Q: What surface of the target does the binder cover?

A: The target is the bacterial Orf2 protein of an IS66 family element, or possibly one domain of it. A 63-residue minibinder pairs its first strand with an exposed target strand, covering hydrophobic side chains and reaching nearby loops rich in lysine and arginine. All structures and binding effects here are computed estimates that experiments would have to confirm.

Q: The target sequence is: MIRWEGIRKIVLVAGATDLRKGIDGYAAMIQDQTEFNPFDETLYLFCNRDHNKLKCLYRDGTGFWLLYKRLEKGHFQWKKKEGTVVISHQQLQWLLEGLKIDQKTALKTSYPKFI

The starting binder, our first template, is: RFDVFIAYREDDGEPRLVAVTLYDSRTGEVLAERPLDRPAPFDDADPPDEALAVARELLARYS

Backbone model:
Amino acid sequence: MIRWEGIRKIVLVAGATDLRKGIDGYAAMIQDQTEFNPFDETLYLFCNRDHNKLKCLYRDGTGFWLLYKRLEKGHFQWKKKEGTVVISHQQLQWLLEGLKIDQKTALKTSYPKFI
Amino acid sequence: RFDVFIAYREDDGEPRLVAVTLYDSRTGEVLAERPLDRPAPFDDADPPDEALAVARELLARYS
Repeated sequence: MIRWEGIRKIVLVAGATDLRKGIDGYAAMIQDQTEFNPFDETLYLFCNRDHNKLKCLYRDGTGFWLLYKRLEKGHFQWKKKEGTVVISHQQLQWLLEGLKIDQKTALKTSYPKFI
Repeated sequence: RFDVFIAYREDDGEPRLVAVTLYDSRTGEVLAERPLDRPAPFDDADPPDEALAVARELLARYS
């Protein structure tokens, strides 16, 4: 069981990723294409071209997890430029709700809940 | 509201489909979990239909 509140760093891999990879494929991608280390107990987020499927790679102290989520309606508001973005737990919450992760404090309406 | 994830784990190079887990999106608390616990490849774009059906079922129950 993954303990979401225990995750110290979350990295969004921008752009579309071919989700037909195993754990070794994602780990190699992180190692070869980013400055991050797949063994650093960070949650890495990947999204398909249609922005409706999410895979998350996470290394705990004993092994790798791969998590999958598919949206029946709507799309993830995914960053299209290549690269990586470190995001907060609040930004992850917005992302999972199909919201933009760049929310400005200047808005006077209620923020999306970090529930 | 709620987040449902289908989880796989690799032990000693052996990929396994572990469970479908429903989380409270506010707290991250596990609200329900259906163990599946069987060998399954990671390299398919989608999980097997059984896991997808369980995910849909859990969401419907708690919505």

What happens with aspartate in place of the binder's Arg26 and alanine in place of Leu36?

A: Neither original loop residue has a steady target contact. The design is a poorer predicted binder. Asp26 gains a hydrogen bond to the target's Gln93, while Ala36 makes no lasting contact, so the interface does not explain the decline.

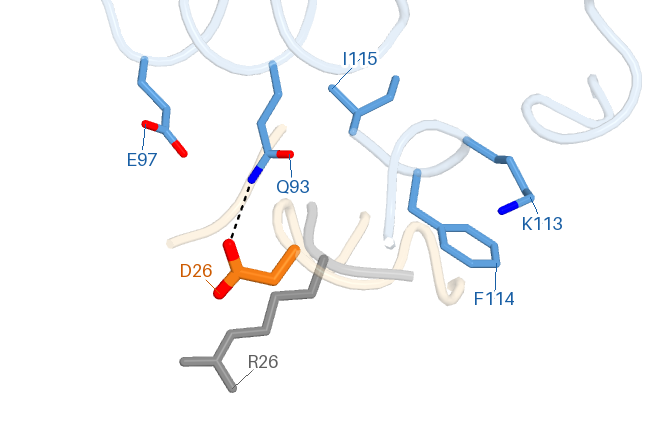
Aspartate in place of Arg26 near the target's Gln93 and Glu97, with the old side chain gray, the new one orange and target residues blue. These views use one predicted model apiece and draw its polar contacts as dashes; the text counts only contacts that most of the models share.

Q: What about serine in place of Leu17 and arginine in place of Leu52?

A: Leu17 has no regular target partner, while Leu52, in the binder's helix, rests against the target's Arg70. This design is predicted to bind worse. Arg52 puts a positive charge beside Arg70, which probably repels it, and several packing contacts shift elsewhere. Ser17 stays off the interface but could affect the fold.

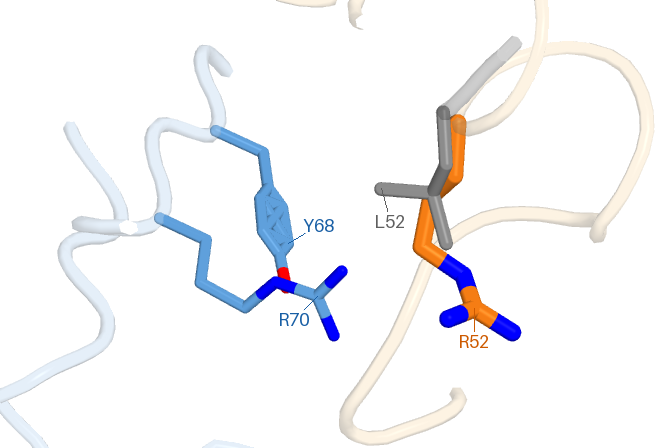
Arginine in place of Leu52, with the target's Tyr68 and Arg70.

Q: And glutamine in place of Phe5, with tyrosine in place of Leu52?

A: Phe5 sits in the first strand, nestled among the target's Trp4, Leu67, Lys69 and Leu96, and Leu52 meets Arg70. The pair is predicted to be very harmful, and no reliable bound arrangement emerges. A polar amide likely suits that greasy pocket badly, though Tyr52 may contribute.

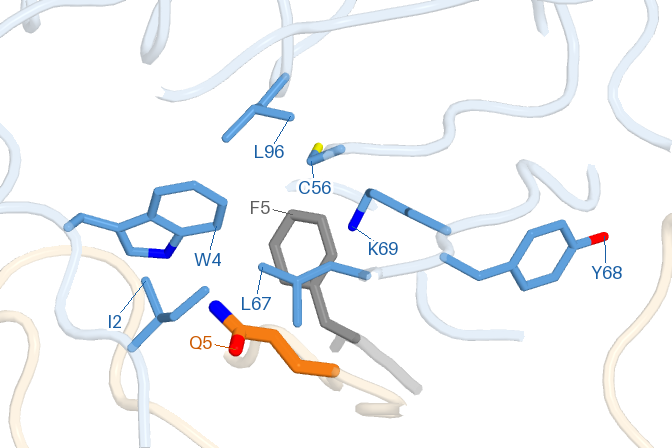
Glutamine in place of Phe5, with target residues including Trp4, Leu67, Lys69 and Leu96.

Q: How does arginine in place of Ala7 fare, with leucine in place of Tyr23?

A: Ala7 lies against the target's Trp65, and Tyr23, on the second strand, against its Trp4. The result is a poorer predicted binder. Arg7 touches Leu67 instead, while Leu23 still reaches Trp4. A long charged chain may fit this hydrophobic patch poorly, or the lost aromatic ring may matter.

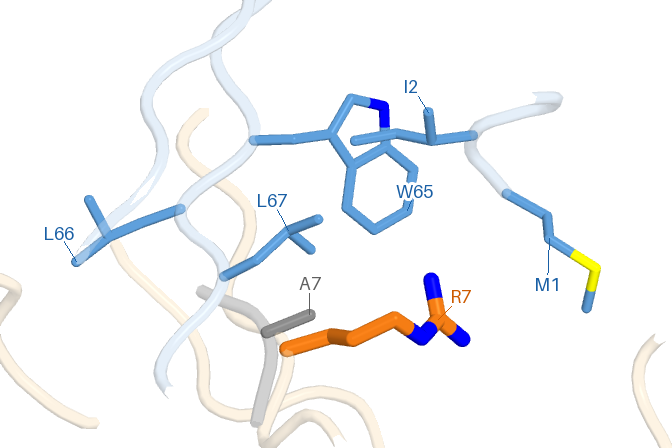
Arginine in place of Ala7, near the target's Trp65 and Leu67.

Q: What of glutamate in place of Asp3 and aspartate in place of Glu10?

A: Asp3 forms a salt bridge with the target's Lys69 and touches Leu96. Glu10 contacts Ile23, pairs backbones with Phe64 and lies near the like-charged Asp24. The changes are predicted to be harmless, with no real gain, so the template stays. The contacts largely persist, as expected of conservative swaps, although Asp10 avoids Asp24.

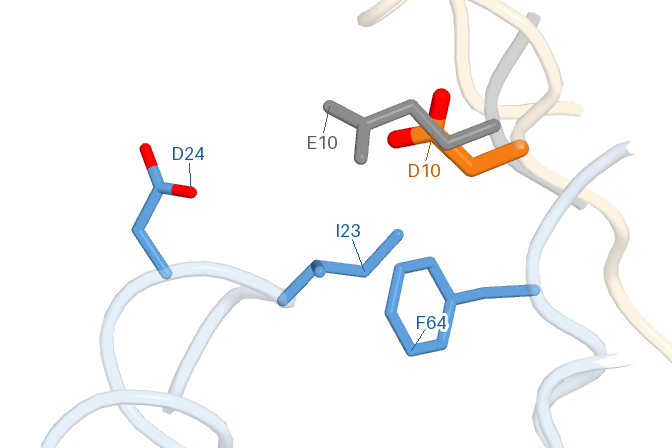
Aspartate in place of Glu10, with the target's Ile23, Asp24 and Phe64.

Q: Suppose we have asparagine in place of Asp3 and glutamate in place of Ala45?

A: Asp3 has its links to Lys69 and Leu96, and Ala45, in a long loop, leans on the target's Arg20. This is a better predicted binder and becomes the template. Asn3 keeps Leu96 but gives up the salt bridge. Glu45 packs and forms a salt bridge with Lys53, and adds a hydrogen bond to Lys55 involving the backbone. That extra anchoring plausibly helps, though neither change is tested alone.

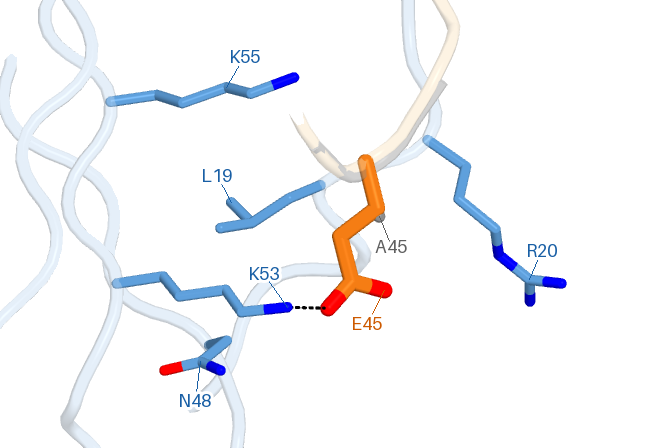
Glutamate in place of Ala45, near the target's Arg20, Lys53 and Lys55.

Q: What follows from asparagine in place of Asp43 and leucine in place of Asp46?

A: In that same loop, Asp43 touches the target's Lys21, and Asp46 has a salt bridge to Lys53 and a hydrogen bond to Tyr68. The design is predicted to bind worse. Asn43 keeps its contact, but Leu46 merely rests on Lys53. Losing both polar links, and two acids facing a basic surface, is the likely cost.

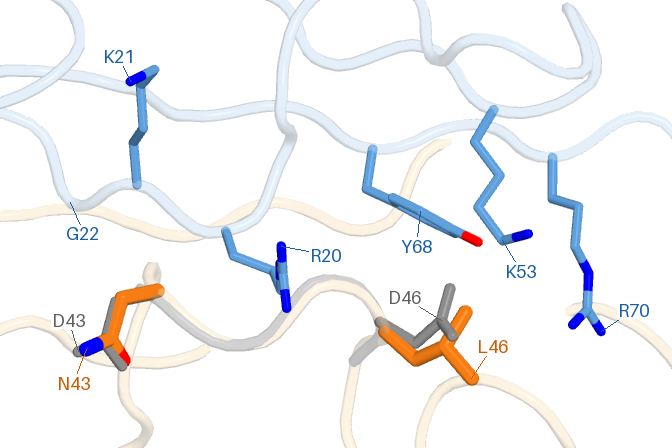
Leucine in place of Asp46 and asparagine in place of Asp43, near the target's Lys21, Lys53 and Tyr68.

Q: And aspartate in place of Glu45, with lysine in place of Leu52?

A: Glu45 engages the target's Lys53 and Lys55, and Leu52 now lies against both Tyr68 and Arg70. Together these changes are predicted to be harmful. Asp45 retains the salt bridge but loses the Lys55 bond. Lys52, like arginine earlier, trades packing for probable repulsion from Arg70.

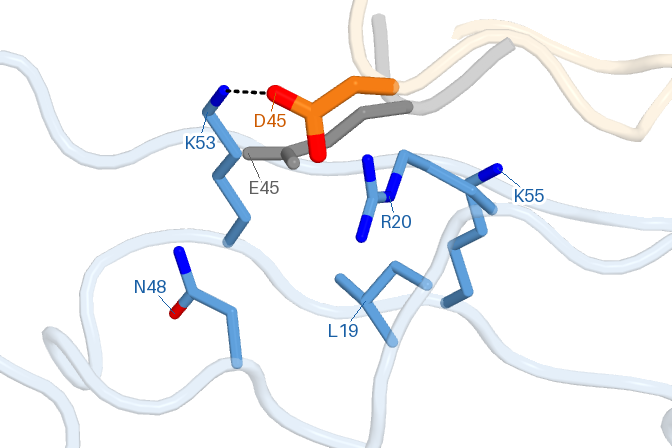
Aspartate in place of Glu45, with the target's Arg20, Lys53 and Lys55.

Q: What does tyrosine in place of Phe5 do, alongside aspartate in place of Ser25?

A: Phe5 fills its hydrophobic pocket, while Ser25 only grazes the target's Gln93 and Glu97. The design is a much poorer predicted binder. Tyr5 keeps only Trp4, and the binder's Asn3 loses Leu96. The pocket may have no room for a hydroxyl, and Asp25 adds possible repulsion from Glu97.

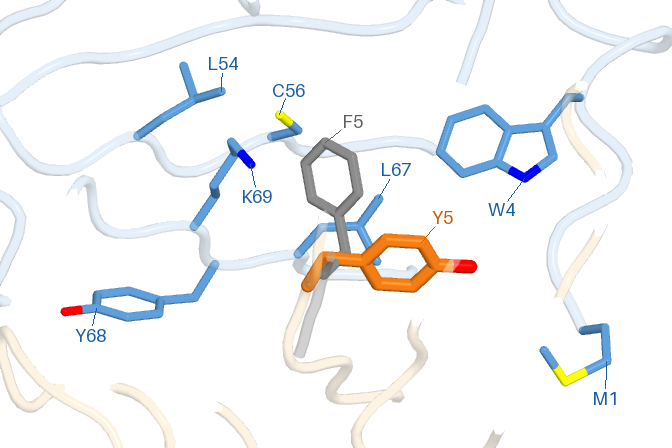
Tyrosine in place of Phe5, near the target's Trp4, Leu67 and Lys69.

Q: How about serine in place of Asp43 and valine in place of Pro47?

A: Asp43 contacts the target's Lys21, and Pro47 its Tyr68. The combination is predicted to bind worse. Ser43 just brushes Arg20, Lys21 and Gly22, while Val47 keeps Tyr68. Lost charge or a floppier loop may outweigh a new salt bridge from the binder's Asp46 to Arg70.

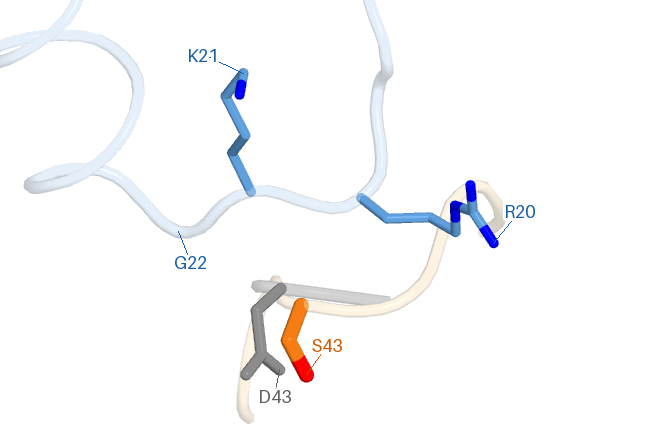
Serine in place of Asp43, beside the target's Arg20, Lys21 and Gly22.

Q: What happens with histidine in place of Asn3 and proline in place of Ile6?

A: Asn3 touches the target's Leu96. Ile6 both packs against Tyr68 and pairs backbones with it. This design is predicted to bind far worse, and its placement on the target is uncertain. Proline lacks a backbone amide hydrogen and distorts strands, making it the likelier cause.

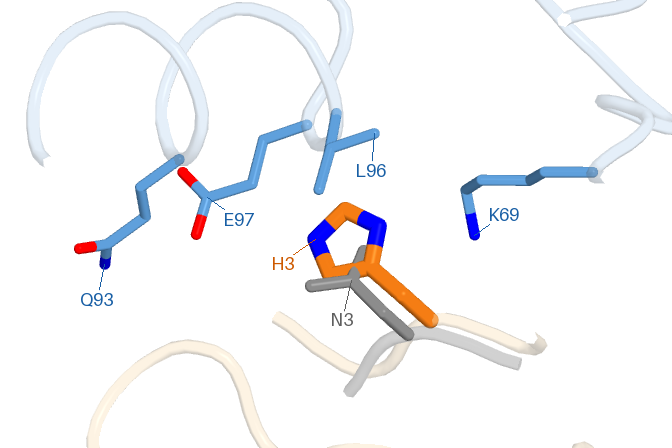
Histidine in place of Asn3, laid onto the earlier design's pose near the target's Lys69 and Leu96.

Q: And alanine in place of Ile6, with leucine in place of Asp11?

A: Ile6 holds the target's Tyr68 in those two ways, and Asp11 skims Thr62 and Gly63. The pair is predicted to be very harmful. Ala6 preserves the backbone bond but not the packing, and Leu11 finds no steady partner. Despite a few gains elsewhere, binder residues 43 to 45 lose contacts, suggesting that isoleucine's bulk helps seat that loop.

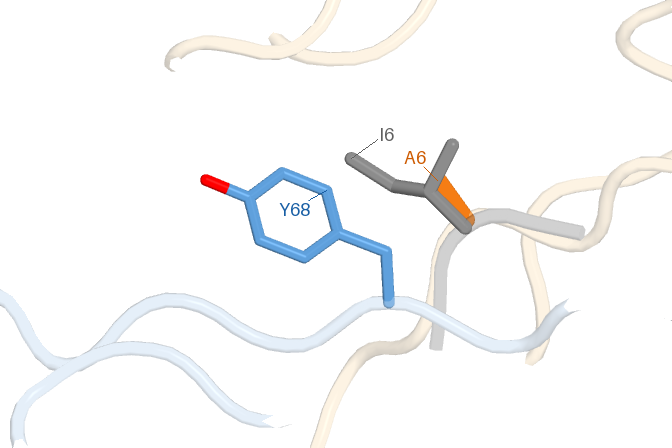
Alanine in place of Ile6, beside the target's Tyr68.

Q: What about proline in place of Ile6 with lysine in place of Glu45?

A: The original residues engage the target's Tyr68 and its Lys53 and Lys55, respectively. This is a far poorer predicted binder, with no dependable model of the complex. Proline again probably disrupts strand pairing, and Lys45 would bring positive charge to an already basic patch.

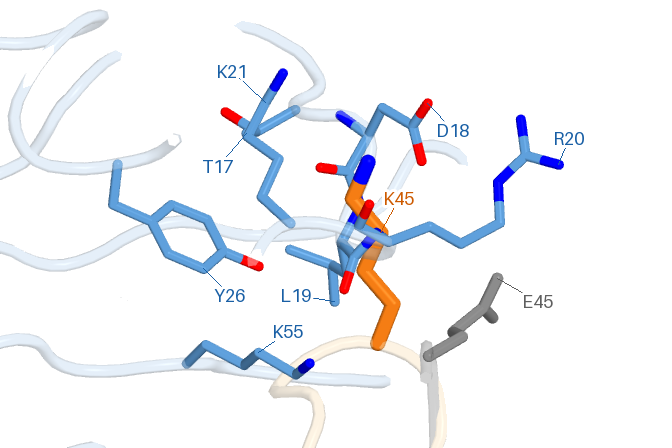
Lysine in place of Glu45, laid onto the earlier design's pose near the target's Arg20, Lys21 and Lys55.

Q: What comes of glutamine in place of Glu10 and aspartate in place of Glu50?

A: Glu10 contacts the target's Ile23 and Phe64, close to Asp24, while Glu50, in the helix, has no steady partner. The design is predicted to bind better and becomes the template. Gln10 keeps both contacts without the negative charge, and Asp50 stays off the interface. Reduced repulsion may help, but the design with Asp10 also avoids Asp24 without benefit, so that explanation is incomplete.

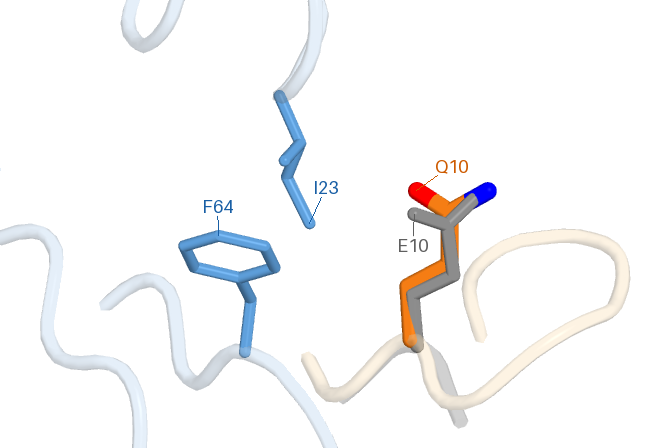
Glutamine in place of Glu10, with the target's Ile23 and Phe64.

Q: And tyrosine in place of Asn3, with threonine in place of Arg9?

A: Here Asn3 hydrogen-bonds to the target's Lys69 and touches Leu96. Arg9 has a salt bridge to Asp60, a hydrogen bond to Thr62, and packing with Gly63 and Trp65. The design is predicted to bind about as well, and the template is unchanged. Tyr3 lies against Leu96 and Glu97, while Thr9 keeps Trp65 and bonds to the backbone of Phe64, which the binder's Gln10 releases. Gains may roughly offset losses.

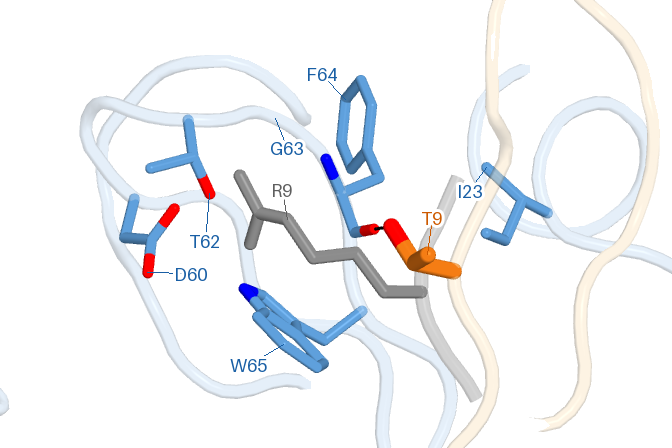
Threonine in place of Arg9, near the target's Asp60, Thr62, Phe64 and Trp65.

Q: How does threonine in place of Phe42 fare, with glutamine in place of Asp44?

A: Phe42 rests on the target's Gly22, Ile23 and Leu66, and Asp44 has a backbone-mediated hydrogen bond with Lys55. These changes are predicted to be helpful, and both enter the template. Thr42 keeps all three packing partners and adds hydrogen bonds to the backbones of Gly22 and Ile23. Gln44 retains the Lys55 bond, though the binder's Asp43 leaves Lys21. The smaller threonine may let the loops nest more closely, but its share is not isolated.

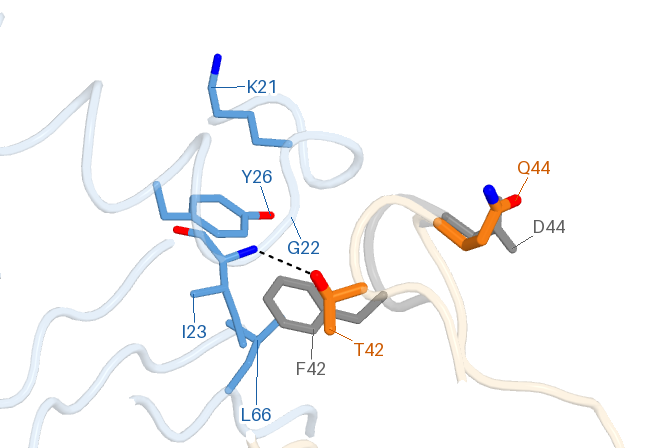
Threonine in place of Phe42 and glutamine in place of Asp44, near the target's Gly22, Ile23 and Leu66.

Q: What about leucine in place of Glu45 and lysine in place of Arg56?

A: Glu45 engages the target's Lys53 and Lys55. Arg56, in the helix, has a salt bridge to Glu72 but sits near Arg70. The pair is predicted to be harmless but no improvement, so the template stands. Leu45 packs against Arg20 and keeps the Lys55 bond, suggesting that the Lys53 salt bridge is replaceable. Lys56 sheds an attraction and a repulsion, which may cancel.

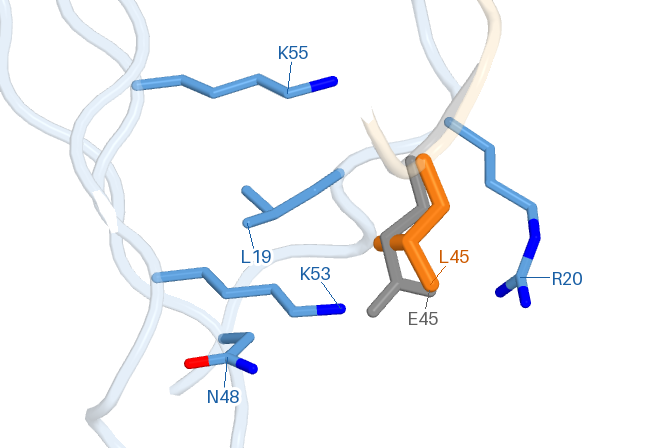
Leucine in place of Glu45, with the target's Arg20, Lys53 and Lys55.

Q: Which design is best overall?

A: The one carrying Asn3, Gln10, Thr42, Gln44, Glu45 and Asp50. It is predicted to bind far better than the starting design, with a confidently modelled interface.

Its sequence is: RFNVFIAYRQDDGEPRLVAVTLYDSRTGEVLAERPLDRPAPTDQEDPPDDALAVARELLARYS

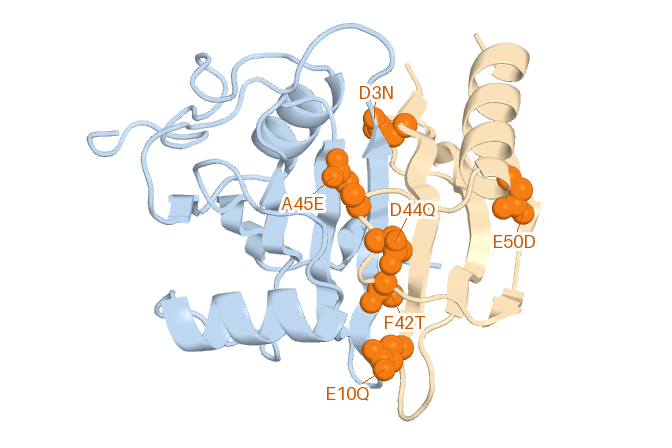
The final complex, with the target pale blue, the binder pale orange and side chains that differ from the start as orange spheres.

Q: So what does this target want from a binder?

A: The predictions favor an unbroken strand paired with the target's Phe64, Leu66 and Tyr68. On the binder, that strand does best with phenylalanine at position 5 for the hydrophobic pocket, isoleucine at 6 against Tyr68, a small residue at 7 over Trp65, and glutamine at 10. Positions 3 and 9 appear more flexible.

In the binder's loop, they favor threonine at 42 bonding to the target's backbone, aspartates at 43 and 46, and proline at 47. Position 45 accepts glutamate or leucine, both of which keep the bond to the target's Lys55. In the helix, leucine suits position 52.

Since every change comes paired with another, individual effects remain inferences. With that limit, the predictions argue against polar groups at binder position 5, proline or a small side chain at 6, acid at 25 near the target's Glu97, and positive charge at 52 beside its Arg70.